# Minibinder mutations against 7-methyl-GTP pyrophosphatase

The target was 7-methyl-GTP pyrophosphatase from Myxococcia.

Target sequence: MTIAADTAGLSGLLALPDLLAQPAVLSLPPVLPLPLVLASTSRYRKAQLERLGIAFTCIAPDYAEDPVAGIAAGDLPRYHARHKALAVAEQSGAPQAWILAADQGVVWQNGSTAELLGKPHTQAKAVDQLLQLAGQPHLLRTAVALLLADGTLLDRVVDVTLHMRPLSHAEATDYVARDQPLDCAGSYRIESLGPWLFDKVDCDDPTAIEGLPLLAVAALLRQGLAHWNR

Starting minibinder: GMEEILKKIKELALKAEYDHFEILAPYASSALSAGRLNLVVRYVLRLGFSEEFAEALVEYYNKYGKEGVEELVKVFLEVDREKKRRKQ

Co-folded model of the target and the binder:
Amino acid sequence: MTIAADTAGLSGLLALPDLLAQPAVLSLPPVLPLPLVLASTSRYRKAQLERLGIAFTCIAPDYAEDPVAGIAAGDLPRYHARHKALAVAEQSGAPQAWILAADQGVVWQNGSTAELLGKPHTQAKAVDQLLQLAGQPHLLRTAVALLLADGTLLDRVVDVTLHMRPLSHAEATDYVARDQPLDCAGSYRIESLGPWLFDKVDCDDPTAIEGLPLLAVAALLRQGLAHWNR
Amino acid sequence: GMEEILKKIKELALKAEYDHFEILAPYASSALSAGRLNLVVRYVLRLGFSEEFAEALVEYYNKYGKEGVEELVKVFLEVDREKKRRKQ
């Protein structure tokens, strides 16, 4: 481009007022209008989010995932995802960023009530938990929350129905010894040897099983962009 | 030259109250590498940086473009380290 050909006073150089007047132009993957923060310490969730091709920073939420009075066990993943995002916002002094958080729970139906299963911590408890789940379906419930810079809090809940096959005590014991799922609620690792335990998985978003449902994340980011462009 | 503009950017960044360069640096790197200077300018002004700082960023990018992004990001990371040191 030549300076002589630019009658608008532009020669390929942009001045601050001209830059501020430009509309947001989005691509796929989009460059977001504000930074993205992942409110998580999980290396798995970090690796999953990296697949979307959007830059982000991880900040650990100062938040305890304890049971909450008045909140049903099945609603805790959504509650905790929302509050992890809020915790990071408070820790960072309203960082002028979009904050993404997630929480996942294994939900087992016990009669008329739902239970949120915890981590077994020991091999004996892991075997017991697998035998509790064996031969019946349970839900892997993942909530994702996106806190926008204006305080708008968007969320989605994604359920995966896992159909664990019948297991003998010996089979459960062997699996636990091999896969060591002591830090995993439900006592299985789908991303490792867990496929040996299941007959069927019903889900709309196969990435949800791994801890961060990327279809839901992408949808929330599109909602944030639509909100921003208003 | 490049060193003079980057020195100005660094001095203005150190004077600013904003201290989350661990968020700003990767965002700026990504957005500038994608040619989105306008997003970075809007963001830094939203954060309360001076127009002088924003103009220094514009001057730098107009002159060095995408090829200059790595050196600018290094300056932001230097600012991050210095601001964290001052808080300790």
């Amino acid at each position: 481009m030549t300076i002589a050909a630019d009658t608008a006073g532009l020669s390929g150089l942009l001045a601050l007022p001209d830059l501020l007047a430009q509309p947001a132009v989005l691509s796929l993957p989009p460059v977001l209008p504000l930074p993205l923060v992942l409110a998580s310490t999980s290396r798995y969730r970090k690796a999953q989010l990296e697949r979307l091709g959007i830059a982000f920073t991880c900040i650990a939420p100062d938040y305890a995932e304890d049971p909450v009075a008045g909140i049903a066990a099945g609603d805790l993943p959504r509650y905790h995802a929302r509050h992890k995002a809020l915790a990071v916002a408070e820790q960072s002094g309203a960082p002028q960023a979009w904050i993404l958080a997630a929480d996942q729970g294994v939900v087992w139906q016990n009669g008329s009530t739902a239970e949120l299963l915890g981590k077994p911590h020991t091999q004996a408890k892991a075997v017991d938990q697998l035998l509790q789940l064996a031969g019946q379906p349970h839900l892997l419930r993942t909530a994702v929350a996106l806190l926008l810079a204006d305080g708008t809090l968007l969320d989605r809940v994604v359920d995966v129905t896992l159909h664990m096959r019948p297991l003998s005590h010996a089979e459960a014991t062997d699996y636990v010894a091999r896969d060591q799922p002591l830090d995993c609620a439900g006592s299985y690792r789908i991303e490792s040897l867990g496929p040996w335990l299941f007959d069927k998985v019903d889900c709309d978003d196969p990435t949800a099983i791994e801890g961060l449902p990327l279809l839901a994340v992408a949808a929330l980011l599109r909602q944030g962009l639509a909100h921003w462009n208003r | 030259g490049m060193e003079e503009i980057l020195k100005k950017i660094k001095e203005l960044a150190l004077k600013a109250e904003y201290d989350h360069f661990e968020i700003l640096a990767p965002y700026a790197s990504s957005a500038l590498s994608a040619g989105r200077l306008n997003l970075v300018v809007r963001y830094v002004l939203r954060l309360g940086f001076s127009e002088e700082f924003a103009e220094a960023l514009v001057e730098y990018y107009n002159k060095y473009g995408k090829e200059g992004v790595e050196e600018l990001v290094k300056v932001f990371l230097e600012v991050d380290r210095e601001k964290k040191r001052r808080k300790q």

Every structure here was computed, and every gain, loss or tie is an estimate rather than a measurement.

## Binder helix 2 and the neighboring loop

In step 1, I23A was strongly disfavored by the calculation. Binder Ile23 had packed against target Pro35, Val37 and Thr57, and with alanine there the complex could not be modelled reliably. A methyl group was probably too small to cover this largely nonpolar patch.

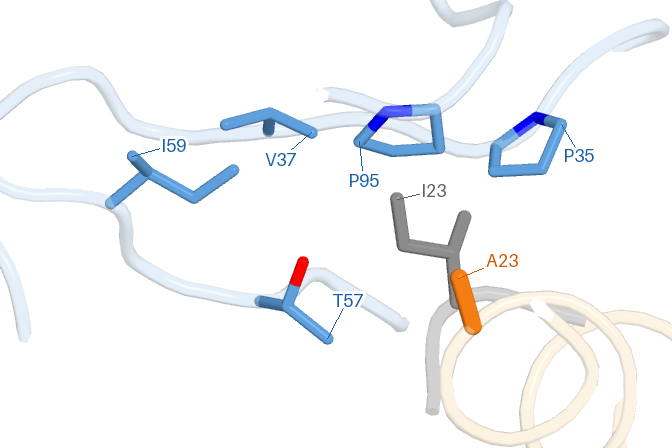
I23A near target Pro35, Val37 and Thr57, with the old side chain gray, the new one orange and target residues blue. The close-ups each come from a single predicted structure, whose polar contacts are dashed; the description keeps to bonds found in a majority of the models.

Step 2, I23T+Y27V+R46K+L47Q, came out far behind in the prediction, with no dependable binding geometry. Besides replacing Ile23, it removed binder Tyr27, which had hydrogen-bonded to the backbone of target Leu32 and Pro33, a role valine's side chain cannot fill. Binder Arg46 and Leu47 had both touched target Gln96. No single mutation could be blamed.

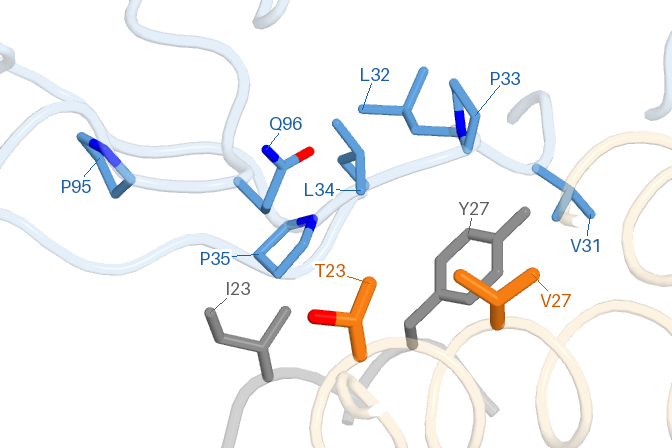
I23T+Y27V beside target Leu32, Pro33, Leu34 and Pro35.

The predicted effect of R36V in step 3 was strongly negative. Binder Arg36 had reached from its loop to hydrogen-bond with the target Val25 backbone and lie against Val25 and Val31. Valine lacks that reach and polar tip, which may explain why the variant's position was uncertain.

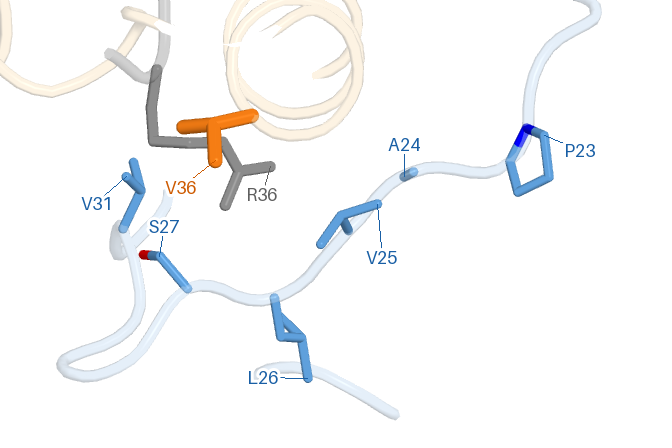
R36V with target Val25 and Val31.

## Binder helix 3 and the target around Asp18

In step 4, R42N was favored by the calculation and became the best design so far. Binder Arg42 had hydrogen-bonded to the backbone of target Leu20 and Gln22, whereas the shorter asparagine bonded to target Asp18. The binder shifted, its Leu37 and Asn38 leaving target Leu19 for Leu13 and Leu16, respectively. Binder Asn38 also gained a bond to the target Pro17 backbone, while Arg36 lost its bond to Val25. The benefit may have come from this whole rearrangement.

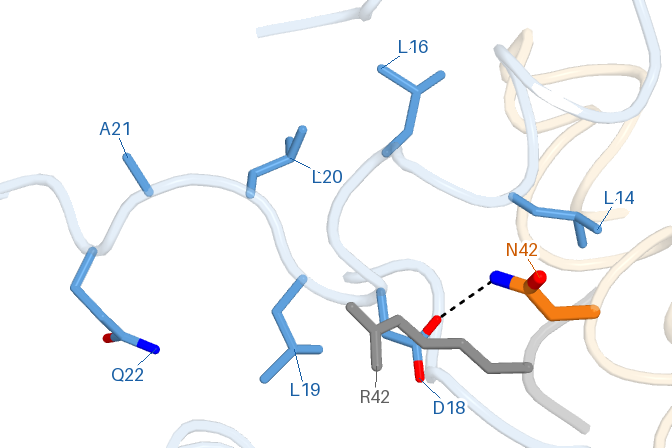
R42N among target Asp18, Leu20 and Gln22.

Step 5, L37R, came out behind. Binder Leu37 had packed on target Leu13, but arginine only grazed Leu13 and Asp18. Binder Arg36 gained a salt bridge to target Asp18, and binder Asn38 rearranged its contacts. The new charge pair apparently did not repay the lost nonpolar packing.

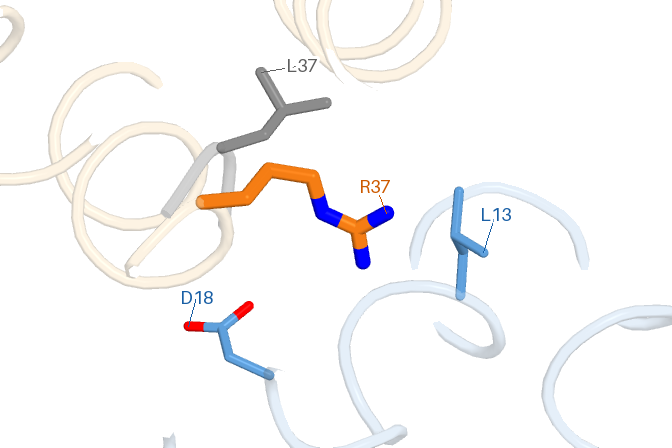
L37R near target Leu13 and Asp18.

## Binder helix 2 and the target around Ala55

The calculation disfavored P26E in step 6. Binder Pro26 had only brushed target Ala55 and Thr57, and glutamate packed against Thr57. However, the binder moved, losing the backbone hydrogen bond from its Glu22 to Thr57, and its Leu37 and Asn38 returned to target Leu19. The added contact seemed to come at the expense of the existing fit.

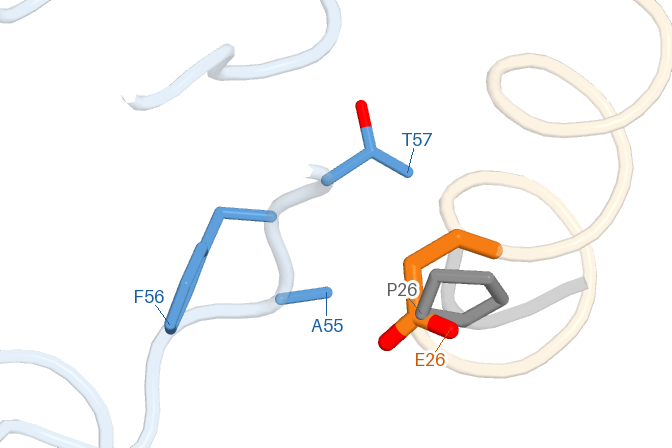
P26E beside target Ala55, Phe56 and Thr57.

For S30Q, in step 7, the predicted effect was positive, making this the best design so far. Binder Ser30 had scarcely reached target Ala55. Glutamine hydrogen-bonded to the backbone of target Gly53 and Ala55 and packed on Ile54 and Ala55. Its longer side chain probably carried an amide across a gap that serine could not span, outweighing binder Arg46's lost packing on target Gln96.

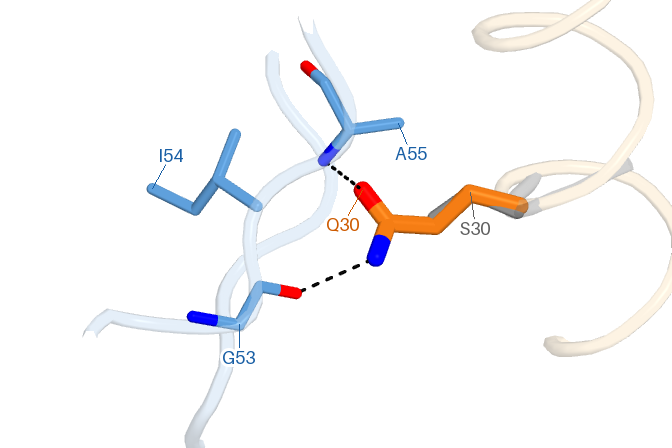
S30Q with target Gly53, Ile54 and Ala55.

## Across binder helices 2 and 3

Step 8, I23K+G35D+R36K+N42K, fell far behind in the prediction. On the binder, Lys23 abandoned the target's Pro35 patch, a plausible response to putting charge at a nonpolar site. Lys36 lacked the bonds arginine had by then formed to the backbone of target Pro17 and Asp18, and Lys42 exchanged target Asp18 for Leu20 and Gln22. Position 35 made no lasting contact either way. The binder shifted, and the individual effects could not be separated.

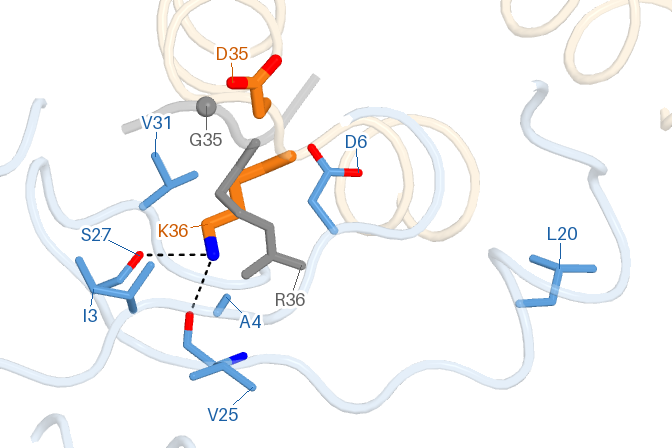
R36K+G35D near target Leu20, Val25 and Val31.

In step 9, E22A+I23V+R46A+E51F was heavily disfavored. Binder Ala22 kept the backbone bond to target Thr57, and Val23 touched the same residues as isoleucine. Binder Ala46, however, could not hydrogen-bond to target Gln96, and Phe51 lost glutamate's packing on target Leu10. These losses and an accompanying shift may all have contributed.

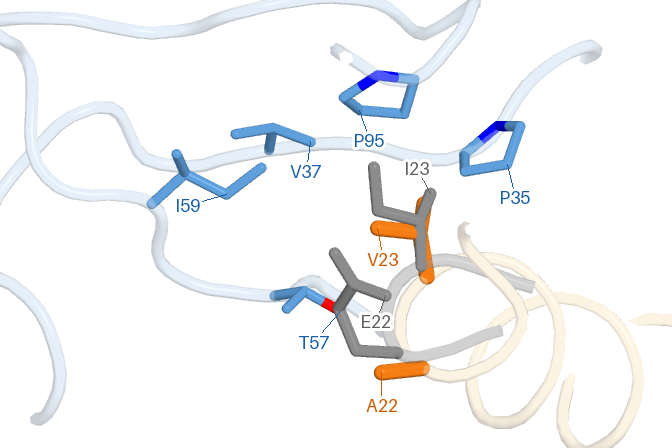
I23V+E22A with target Pro35, Val37 and Thr57.

The predicted effect of I9L+N38E+L39D+L45K in step 10 was negative. Binder position 9 stayed clear of the target. Binder Asn38 had packed on target Leu13 and Leu16, Leu39 on Asp18 and Val31, and Leu45 on Leu14. None of their charged replacements held a steady contact in the shifted complex, perhaps reflecting the cost of bringing several charges to a mostly nonpolar surface.

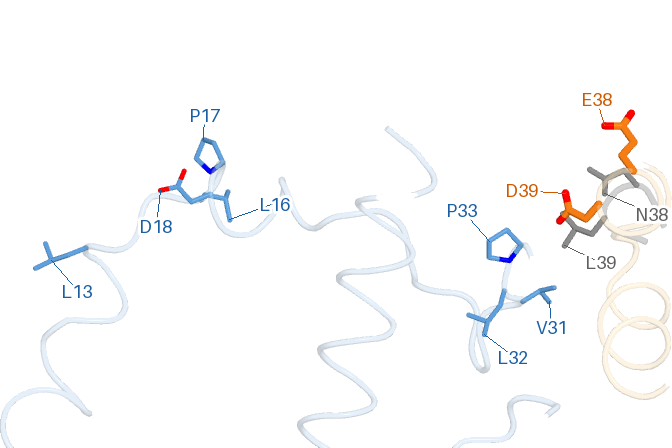
L39D+N38E near target Leu13, Leu16, Asp18 and Val31.

## Binder helix 4 and surrounding positions

Step 11, L39V+Y43R+A54L+E55M, came out far behind and could not be placed reliably on the target. Binder Tyr43 had packed on target Leu34, Pro35 and Gln96 and hydrogen-bonded to the backbone of Pro95 and Gln96. Losing its ring was one possible cause, but the mutations also altered binder residues facing target Val31 (position 39) and Leu10 (positions 54 and 55).

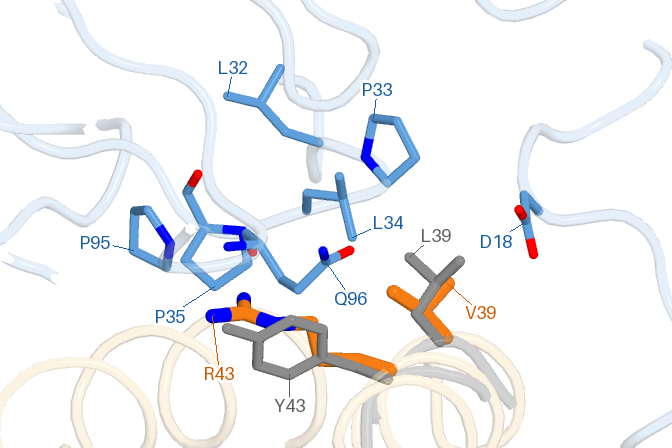
Y43R+L39V laid onto the earlier design's pose, near target Leu34, Pro35, Pro95 and Gln96.

The calculation strongly disfavored E22S+A31K+N42M+E51Q in step 12, again leaving the geometry unresolved. Methionine could not reproduce binder Asn42's hydrogen bond to target Asp18, and lysine added bulk where binder Ala31 had skimmed target Val31. Binder Glu22 and Glu51, which had contacted target Thr57 and Leu10, changed too, so the cause remained open.

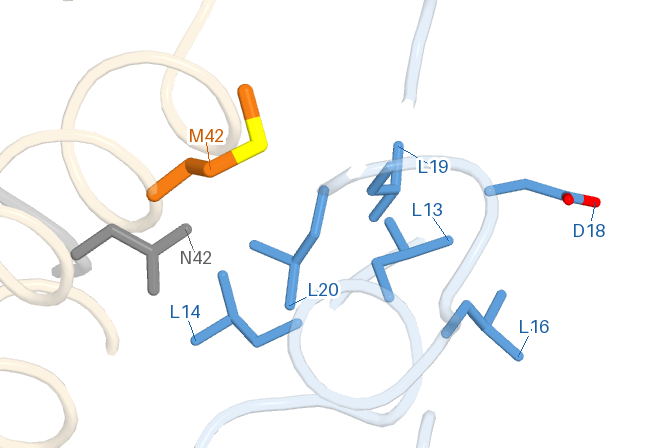
N42M near target Asp18, Leu19 and Leu20.

In step 13, A16E came out about level, and the best design so far was retained. Neither alanine nor glutamate at this binder loop position consistently touched the target, which fitted the neutral result.

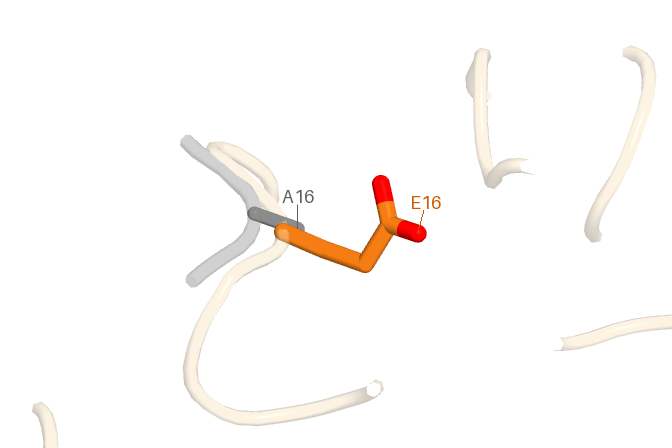
A16E, with no target residue close enough to be drawn.

Step 14, A54R, had a strongly negative predicted effect. Like alanine, the binder's new arginine packed on target Leu10, but the binder shifted. Despite some new contacts, its Ile23 lost target Val37 and its Arg36 lost the backbone bonds to target Pro17 and Asp18. A long, charged side chain may have been hard to accommodate beside Leu10.

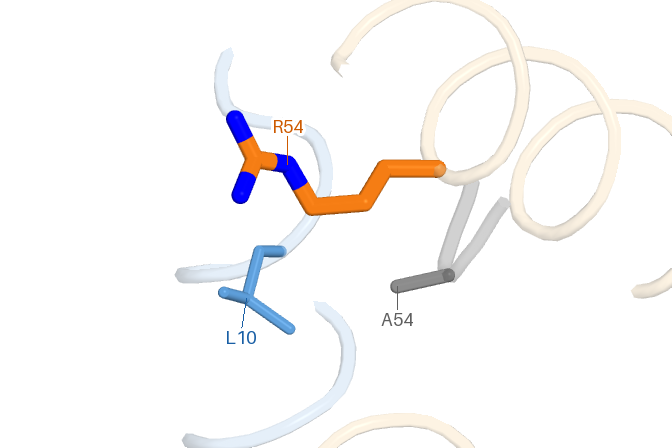
A54R beside target Leu10, with the old binder laid onto the new pose.

In step 15, A16E+N38D+V41I+A54I came out ahead and was carried forward as the best design so far. Binder Ile54 packed on target Leu10, a chemically sensible pairing. Binder Asp38 rested on target Leu19, giving up asparagine's contacts with Leu13, Leu16 and Pro17, while Glu16 and Ile41 had no persistent partners. The binder shifted, and its Arg36 lost target Pro17, Asp18 and Val31. The contacts did not clearly explain the gain, and only A16E had been tested alone, with little effect.

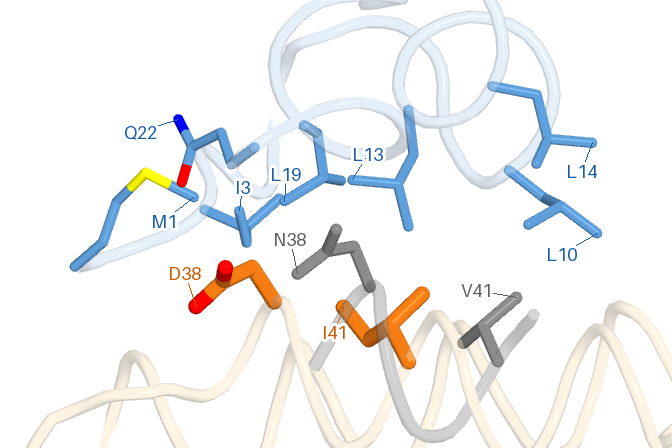
N38D+V41I near target Leu13, Leu14 and Leu19.

## The target loop around Leu34

Step 16, Y27F+R36M+R46F+Y61H, was strongly disfavored. Binder Phe27 still packed on this loop but, lacking a hydroxyl, lost the backbone bonds to target Leu32 and Pro33. Binder Phe46 touched target Gln96 without arginine's hydrogen bond or its packing on Leu34 and Trp228. Binder Met36 moved from target Val25 to Val31, and position 61 remained out of contact. The binder shifted, and the missing hydrogen bonds were a plausible but unproven cause.

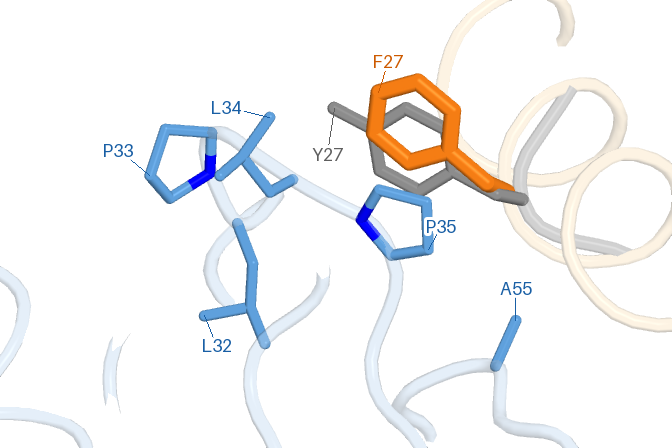
Y27F beside target Leu32, Pro33, Leu34 and Pro35.

## The resulting design

The best design overall came from step 15 and carried A16E+S30Q+N38D+V41I+R42N+A54I. It came out far ahead of the starting binder in the prediction, with a confidently modelled interface.

Final sequence: GMEEILKKIKELALKEEYDHFEILAPYASQALSAGRLDLVINYVLRLGFSEEFIEALVEYYNKYGKEGVEELVKVFLEVDREKKRRKQ

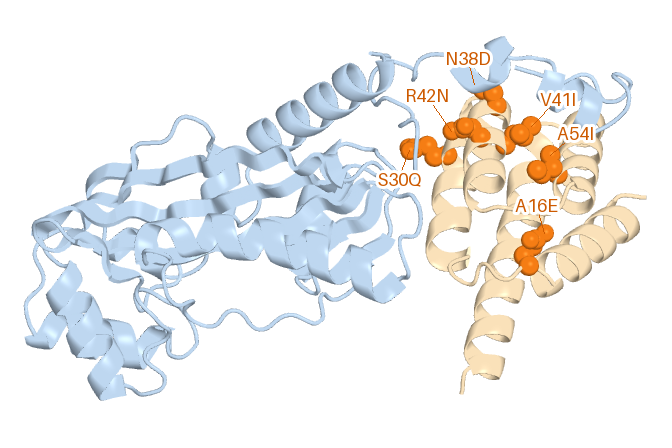
The final complex, with the target pale blue, the binder pale orange and side chains that differ from the start as orange spheres.

## What the target wants from a binder

The predictions favored a substantial nonpolar side chain at binder position 23, with isoleucine covering target Pro35 and Val37. They also favored glutamine at 30, long enough to reach the backbone of target Gly53 and Ala55, and arginine over valine at 36. Asparagine was preferred to arginine at 42, although its bond to target Asp18 was not among the final contacts.

Binder Tyr27, Tyr43 and Arg46 combined packing with hydrogen bonds around target Leu32 to Pro35, Pro95 and Gln96. Designs that kept them were favored, though they were only ever replaced alongside other residues. The same caveat applied to the nonpolar contacts of binder Leu39 with target Val31 and binder Ile54 with target Leu10.

The calculations argued against alanine at binder position 23, arginine at 37 or 54, glutamate at 26, and adding several charges at once to the target-facing side of helix 3. A new contact was not enough to make a design favored when the existing fit was lost in making it.